Substitutions in an antibody Fv against the ORP10 PH domain

The starting design is an antibody Fv modelled against the PH domain of human oxysterol-binding protein-related protein 10 (ORP10). All structures and outcomes here are computed predictions, untested by experiment.

Target: EPALEGVLSKYTNLLQGWQNRYFVLDFEAGILQYFVNEQSKHQKPRGVLSLSGAIVSLSDEAPHMLVVYSANGEMFKLRAADAKEKQFWVTQLRACAK

Starting design: VH: QVQLQESGPGLVKPSETLSLTCTVSGFSDEESTWHWVRQAPGKGLEWLGVINRSGKAIYNTPFTSRLTISVDTSKNQFSLKLSSVTAADTAVYYCARESGGAIDHWGQGTLVTVSS VL: EIVLTQSPDFQSVTPKEKVTITCRASQSGRLFSHWYQQKPDQSPKLLIKHLSTLESGIPSRFSGSGSGTDFTLTINSLEAEDAATYYCQQESETSFTFGQGTKLEIK

The two are predicted to dock like this:
């Protein structure tokens, strides 16, 4: 009933590095959206990734890191605040990808 | 669709400054970054540096004293200046767009010859 | 700073053969190697991104894999138009690095 949402850190590029973004998982639509912050979540999302057929991988490249690959080749590198939050997001994203 | 085109003089005298401009369509994406890469004749790819639309840049270490990359968002352009050139700077210069750690669009490249 | 070392530097290959090109990183922990193809007198072209994702329009005979420090590009059934130089590439927090290249020629 409650949608999964919260802050994750997203890798952007070499120059800006990891930036906090507010993520919203929409189970019905099968999409992961993100926004600059929680206050902007009712506006146009800054990015959207389809979870249909997506793969969620773990990585040691950075602490508490997960990677979400969409079937169309888009990719989000994400970091959770701790290992428990990482595992929770991984579980939910994989369930939605099925 | 992103397209990139290098422009500038093809011949530069030693000790002078090599100056190139890349004109970009699709320059609105704030997470994309814009690279200069060069390739000396018969050699491999050499990364020179990267810039974003706000003007923040990082340069490959050997070039930090000679290289400046700049951006003009009003013209959808980014530029390269390489000072004090020698024959070793003779190369094809590419501008390129990075997204997600990979360069997904390359310009056609422009040959710059450094010769007296 | 990451140094990427490709192997082999050069290989003469027969059409229909399986070809494997390796890229070894000087530091571990990177998931991602990207691969580019460059034909003579052309710009490089992105072939594989994010380890194993084929770029649009790239034939399925190309594949990428790897982990740790060792990454590979495989051409499962070489075609004549695959004669080119191939580069691996990685990004780190402070650098953007290409391998030295692997040239494939047709016998």

Numbering is sequential along each chain. Binder residues are marked heavy or light, and unmarked residues belong to the target.

Heavy E31 forms salt bridges with K10, R21 and R46 on the target's strands and hydrogen bonds with N13 and Y34, while heavy E30 also pairs with R46. In a target loop, L14 rests against heavy W47 and light E91, and L15 against CDR-H2. Light R30 pairs with E61, and light F32 lies across V67, Y69, M75 and K77.

In round 1, introducing heavy N52F and light H50Y is predicted to weaken binding greatly. The original residues touch L15 and M75, respectively. Larger aromatic rings may crowd these sites, but the variant has no reliable pose to confirm this.

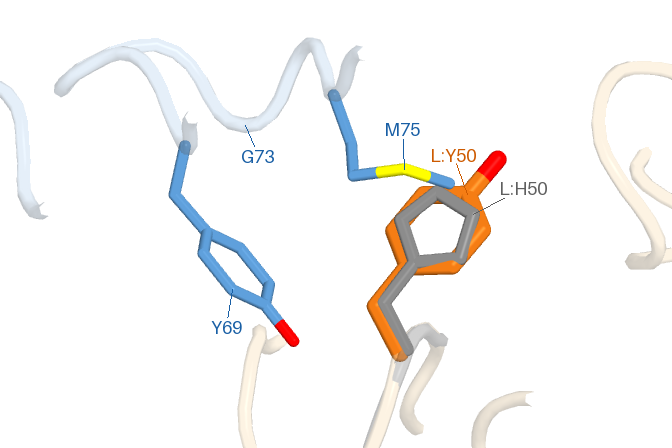
Light H50Y is overlaid on the earlier pose near Y69, G73 and M75, with the old side chain gray, the new one orange and target residues blue. In every panel, a dashed line is a polar contact in that particular model; a bond that most other predictions lack is treated as absent in the text.

In round 2, heavy E31Y with heavy K56L is computed to be strongly affinity-reducing. The pair removes the carboxylate facing K10, R21 and R46 and the amine bonded to the L15 backbone. Either loss could matter, and the new residues cannot be placed with confidence.

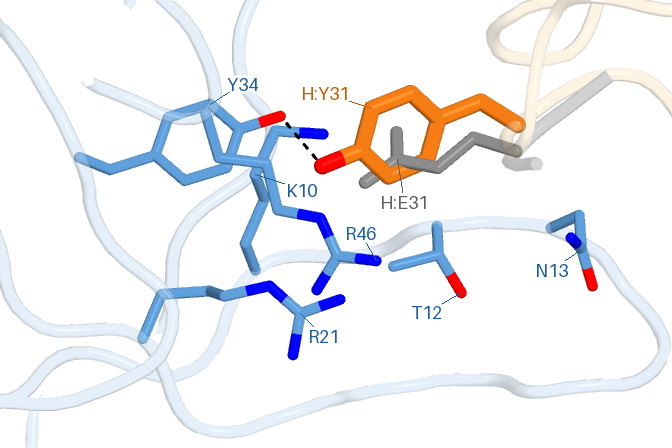
Heavy E31Y is shown with K10, R21, Y34 and R46.

In round 3, light R30E with light L31I reduces predicted binding. Light L31 only grazes E61 and V67, whereas light R30 forms a salt bridge with E61. Repulsion between the two glutamates is plausible, although the pose is uncertain.

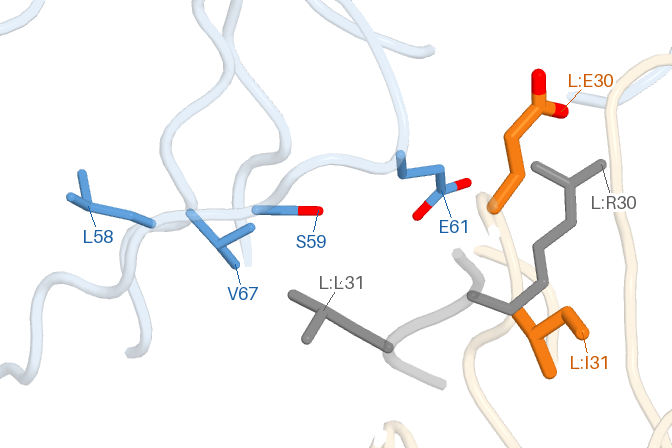
Light R30E and L31I are overlaid on the earlier pose near S59, E61 and V67.

Round 4 introduces heavy I58R, light G29M and light E93K, and the result is a predicted improvement in binding. Heavy R58 keeps the contact with L15 and adds a hydrogen bond to the L14 backbone, as arginine's long stem and polar tip allow. The light M29 backbone bonds to E61, while light K93, like the glutamate before it, scarcely reaches L14.

Nearby, light S28 and the light R30 backbone gain bonds to E61, and heavy E98 to the L14 backbone, while light E91 leaves L14 and light F32 leaves V67. The substitutions cannot be credited separately here, and all three enter the running best.

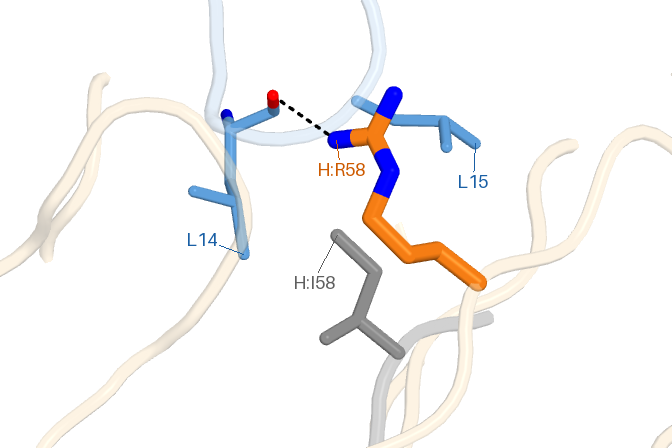
Heavy I58R is shown with L14 and L15.

In round 5, adding light R30Y and light E91Y is expected to weaken binding sharply. Beforehand, the light R30 backbone bonds to E61, and light E91 bonds to and rests against Y11. The tyrosines may be too bulky, but no dependable pose emerges.

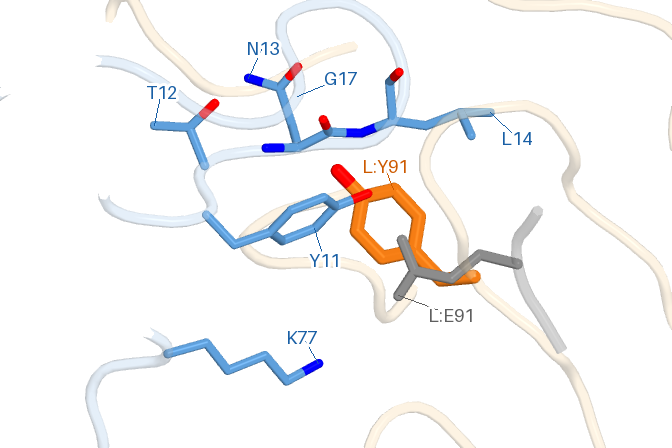
Light E91Y is overlaid on the earlier pose near Y11, L14 and K77.

In round 6, light R30H is a strongly affinity-reducing change in the prediction. The histidine loses the backbone bond to E61 and only brushes S59, D60 and K77, and light S28 also releases E61. Arginine's length and charge probably help hold CDR-L1 at this acidic site.

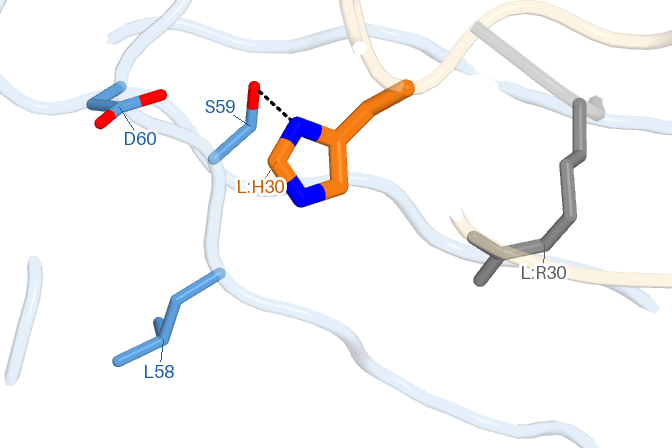
Light R30H is shown near L58, S59 and D60, with the old binder overlaid on the new pose.

In round 7, heavy K56W, light T53N and light K93L together reduce modelled binding. All three turn marginal contacts into packing: heavy W56 against Q16, light N53 against Y69 and G73, and light L93 against Y11 and W18. However, heavy R58 and heavy E98 lose their bonds to the L14 backbone, which may outweigh those gains.

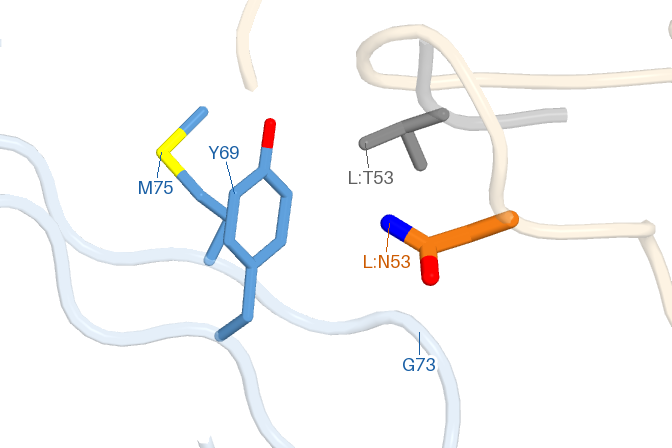
Light T53N is shown with Y69, G73 and M75.

Round 8 introduces heavy S99T and light S28H, and predicted binding declines. Heavy position 99 makes no lasting contact in either form. Light H28 gives up the serine's hydrogen bond to E61 for a faint contact with D60, and heavy R58 and heavy E98 again release the L14 backbone. These lost bonds are a likely cause.

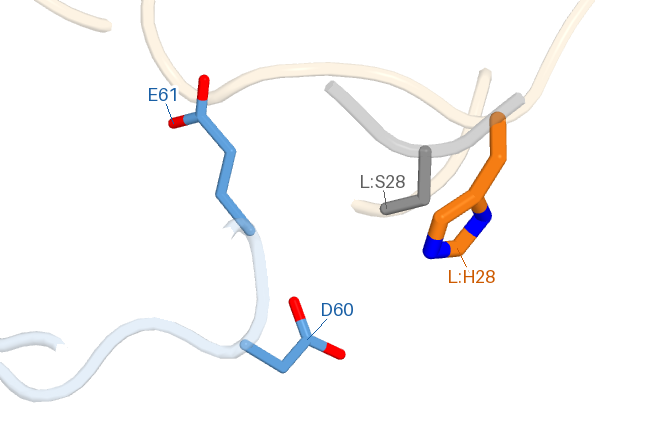
Light S28H is shown with D60 and E61.

In round 9, introducing light E91I is predicted to improve binding. The glutamate's hydrogen bond and packing with Y11 give way to isoleucine packing against L14. A branched hydrocarbon probably suits this leucine better than a charge that is costly to bury. Light I91 joins the running best.

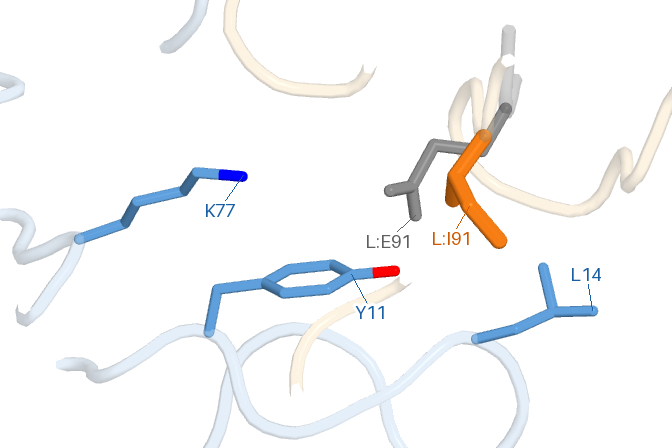
Light E91I is shown with Y11, L14 and K77.

In round 10, the reversion light M29G is computed to be strongly affinity-reducing. The methionine by now hardly contacts E61, yet with glycine the backbone bonds from light R30 to E61 and from light L31 to E61 and K77 disappear. Methionine may therefore support a loop shape that flexible glycine does not hold.

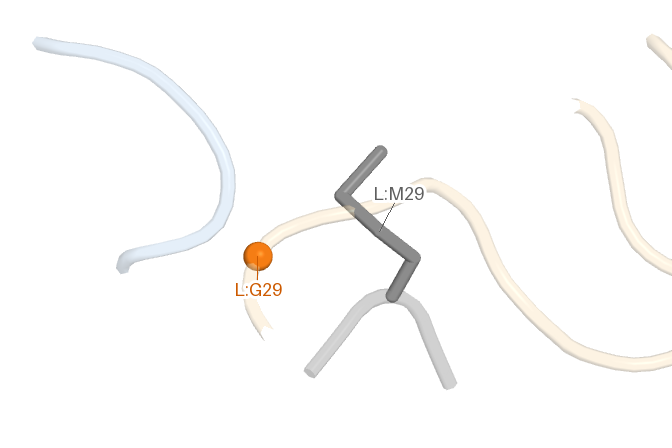
Light M29G is shown with the old binder overlaid on the new pose.

In round 11, heavy E31D with heavy G101K greatly reduces predicted binding. The shorter aspartate pairs only with R46, losing the glutamate's contacts with K10, R21, T12, N13 and Y34. Heavy K101 gains packing and a backbone bond at Y11 but brings a positive charge close to K10. Both poor reach and repulsion may contribute.

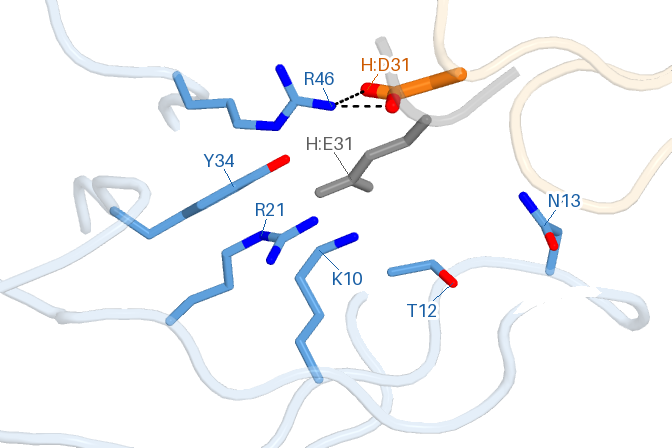
Heavy E31D is shown with K10, R21, Y34 and R46.

Round 12 introduces heavy E31R alone, and the result is a decline in modelled binding. The arginine lies against R46 and bonds to its backbone, but the salt bridges to K10 and R21 vanish, as does the one from heavy E30 to R46. This basic patch appears to prefer an acidic partner.

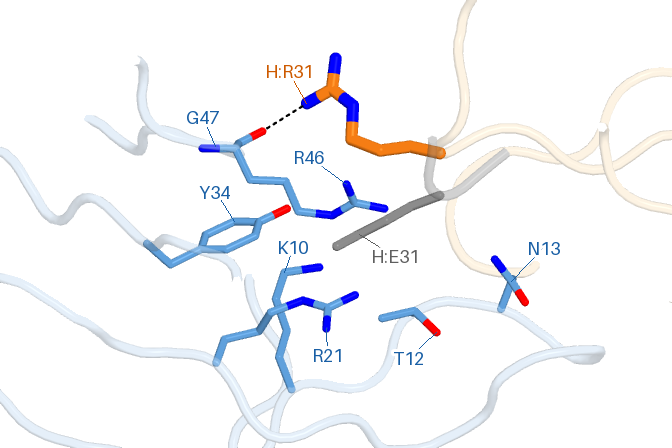
Heavy E31R is shown with K10, R21, R46 and G47.

In round 13, adding heavy I51V and light F32T is expected to weaken binding severely. Heavy I51 only skims L15, whereas the light F32 ring sits against Y11, M65 and K77. Losing the ring is the likelier cause, though the substitutions are not separated and the pose is unresolved.

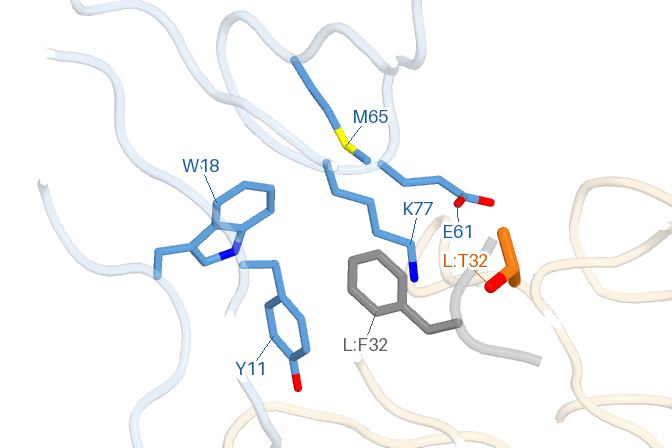
Light F32T is overlaid on the earlier pose near Y11, M65 and K77.

In round 14, the combination of heavy E98M, light K49Y and light H50D is predicted to be strongly affinity-reducing. In the running best, heavy E98 touches N13 and bonds to the L14 backbone, light H50 rests on M75 and bonds to K77, and light K49 grazes G73. Methionine cannot reproduce the glutamate's bond, but without a trustworthy pose the cause remains open.

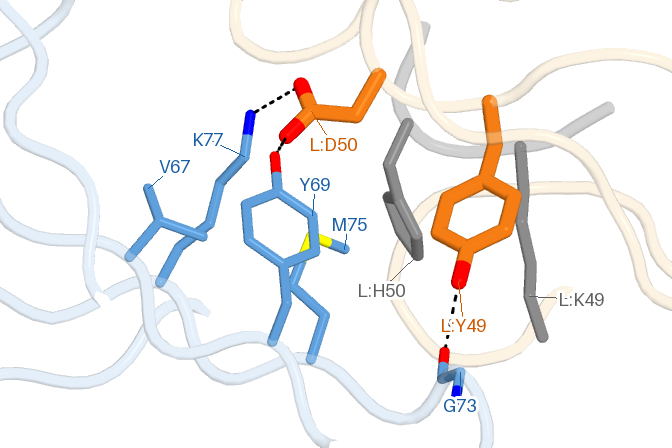
Light K49Y and H50D are shown with Y69, G73, M75 and K77.

In round 15, light M29R sharply reduces computed binding. The methionine's slight contact with E61 does not explain this, and the variant cannot be placed reliably. As with glycine, a change in CDR-L1 shape is possible, and a nearby acid seems insufficient to make arginine suitable.

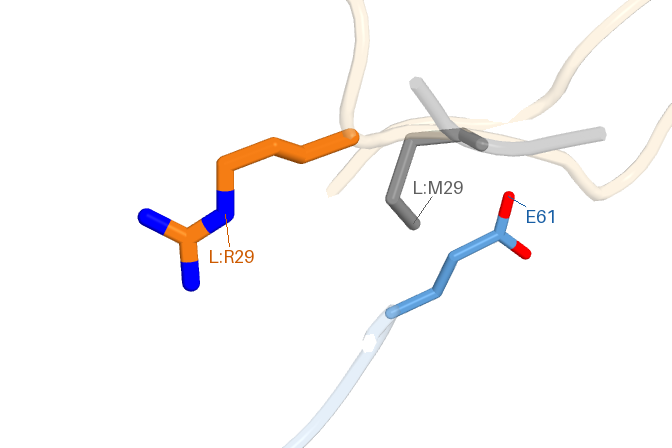
Light M29R is overlaid on the earlier pose near E61.

Round 16 introduces heavy E31T, heavy R58F and light S95L, and predicted binding falls. Heavy T31 keeps only the backbone bond to N13, and heavy F58 still touches L15 but cannot bond to L14. Light position 95 stays at the fringe of L14. The missing salt bridges and hydrogen bonds probably account for the decline.

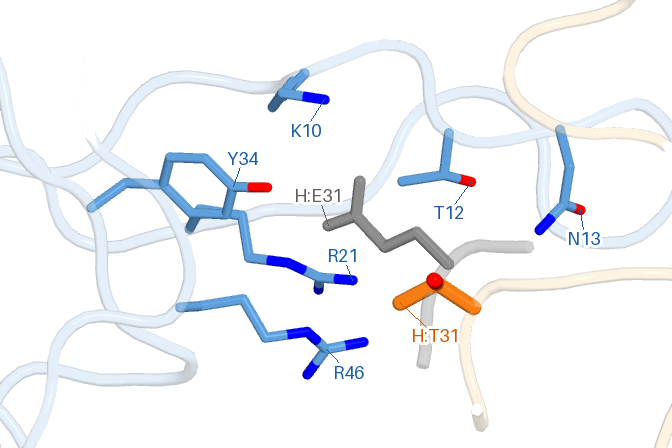
Heavy E31T is shown with K10, N13, R21 and Y34.

In round 17, introducing heavy D29H and heavy G100N is predicted to improve binding. Heavy H29 lies against R46 and bonds to its backbone, where the aspartate had no stable contact. Heavy N100 preserves the glycine's backbone pairing with T12 and adds hydrogen bonds to K77 and the M75 backbone, although light H50 loses its packing against K77. Either substitution may supply the gain, and both are kept.

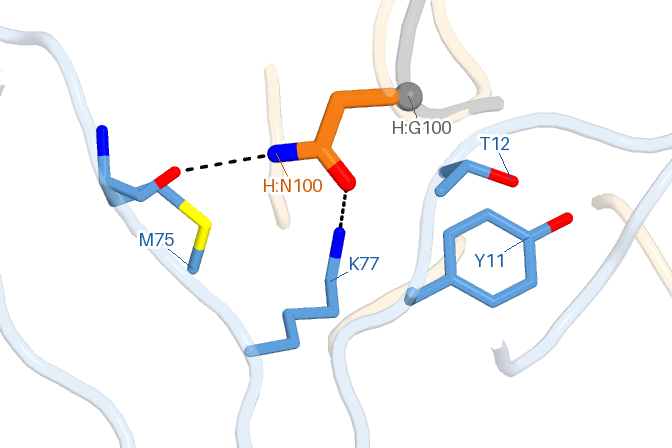
Heavy G100N is shown with Y11, T12, M75 and K77.

The round 17 design is the best overall, with a confidently modelled interface and far better predicted binding than the start. It carries heavy D29H, I58R and G100N, and light G29M, E91I and E93K.

Final design: VH: QVQLQESGPGLVKPSETLSLTCTVSGFSHEESTWHWVRQAPGKGLEWLGVINRSGKARYNTPFTSRLTISVDTSKNQFSLKLSSVTAADTAVYYCARESNGAIDHWGQGTLVTVSS VL: EIVLTQSPDFQSVTPKEKVTITCRASQSMRLFSHWYQQKPDQSPKLLIKHLSTLESGIPSRFSGSGSGTDFTLTINSLEAEDAATYYCQQISKTSFTFGQGTKLEIK

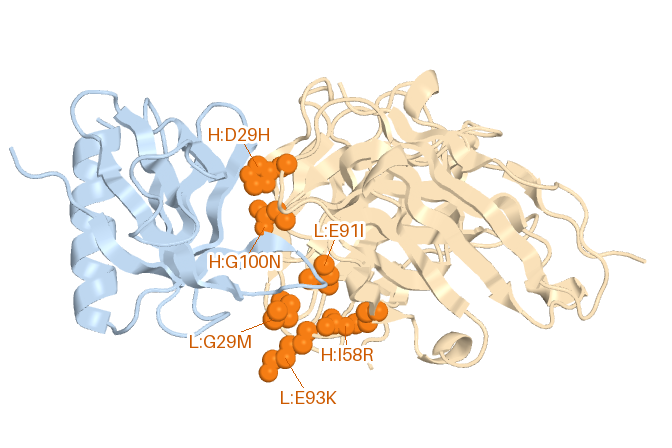
The final complex is shown with the target pale blue, the binder pale orange and side chains that differ from the start as orange spheres.

The predictions favor a glutamate at heavy 31, facing K10, R21 and R46. Around L14 and L15, they favor aliphatic packing from light I91, with heavy R58 and heavy E98 bonding to the target backbone. Near E61, they favor a CDR-L1 with serine, methionine and arginine at light 28 to 30, while the rings of light F32 and light H50 cover Y11, M75 and K77. Heavy H29 and heavy N100, supported only as a pair, extend the hydrogen bonding.

The same predictions argue against removing or reversing the charge at heavy 31, placing glycine or arginine at light 29, replacing light R30, or trading the heavy chain's bonds to the L14 backbone for extra packing elsewhere.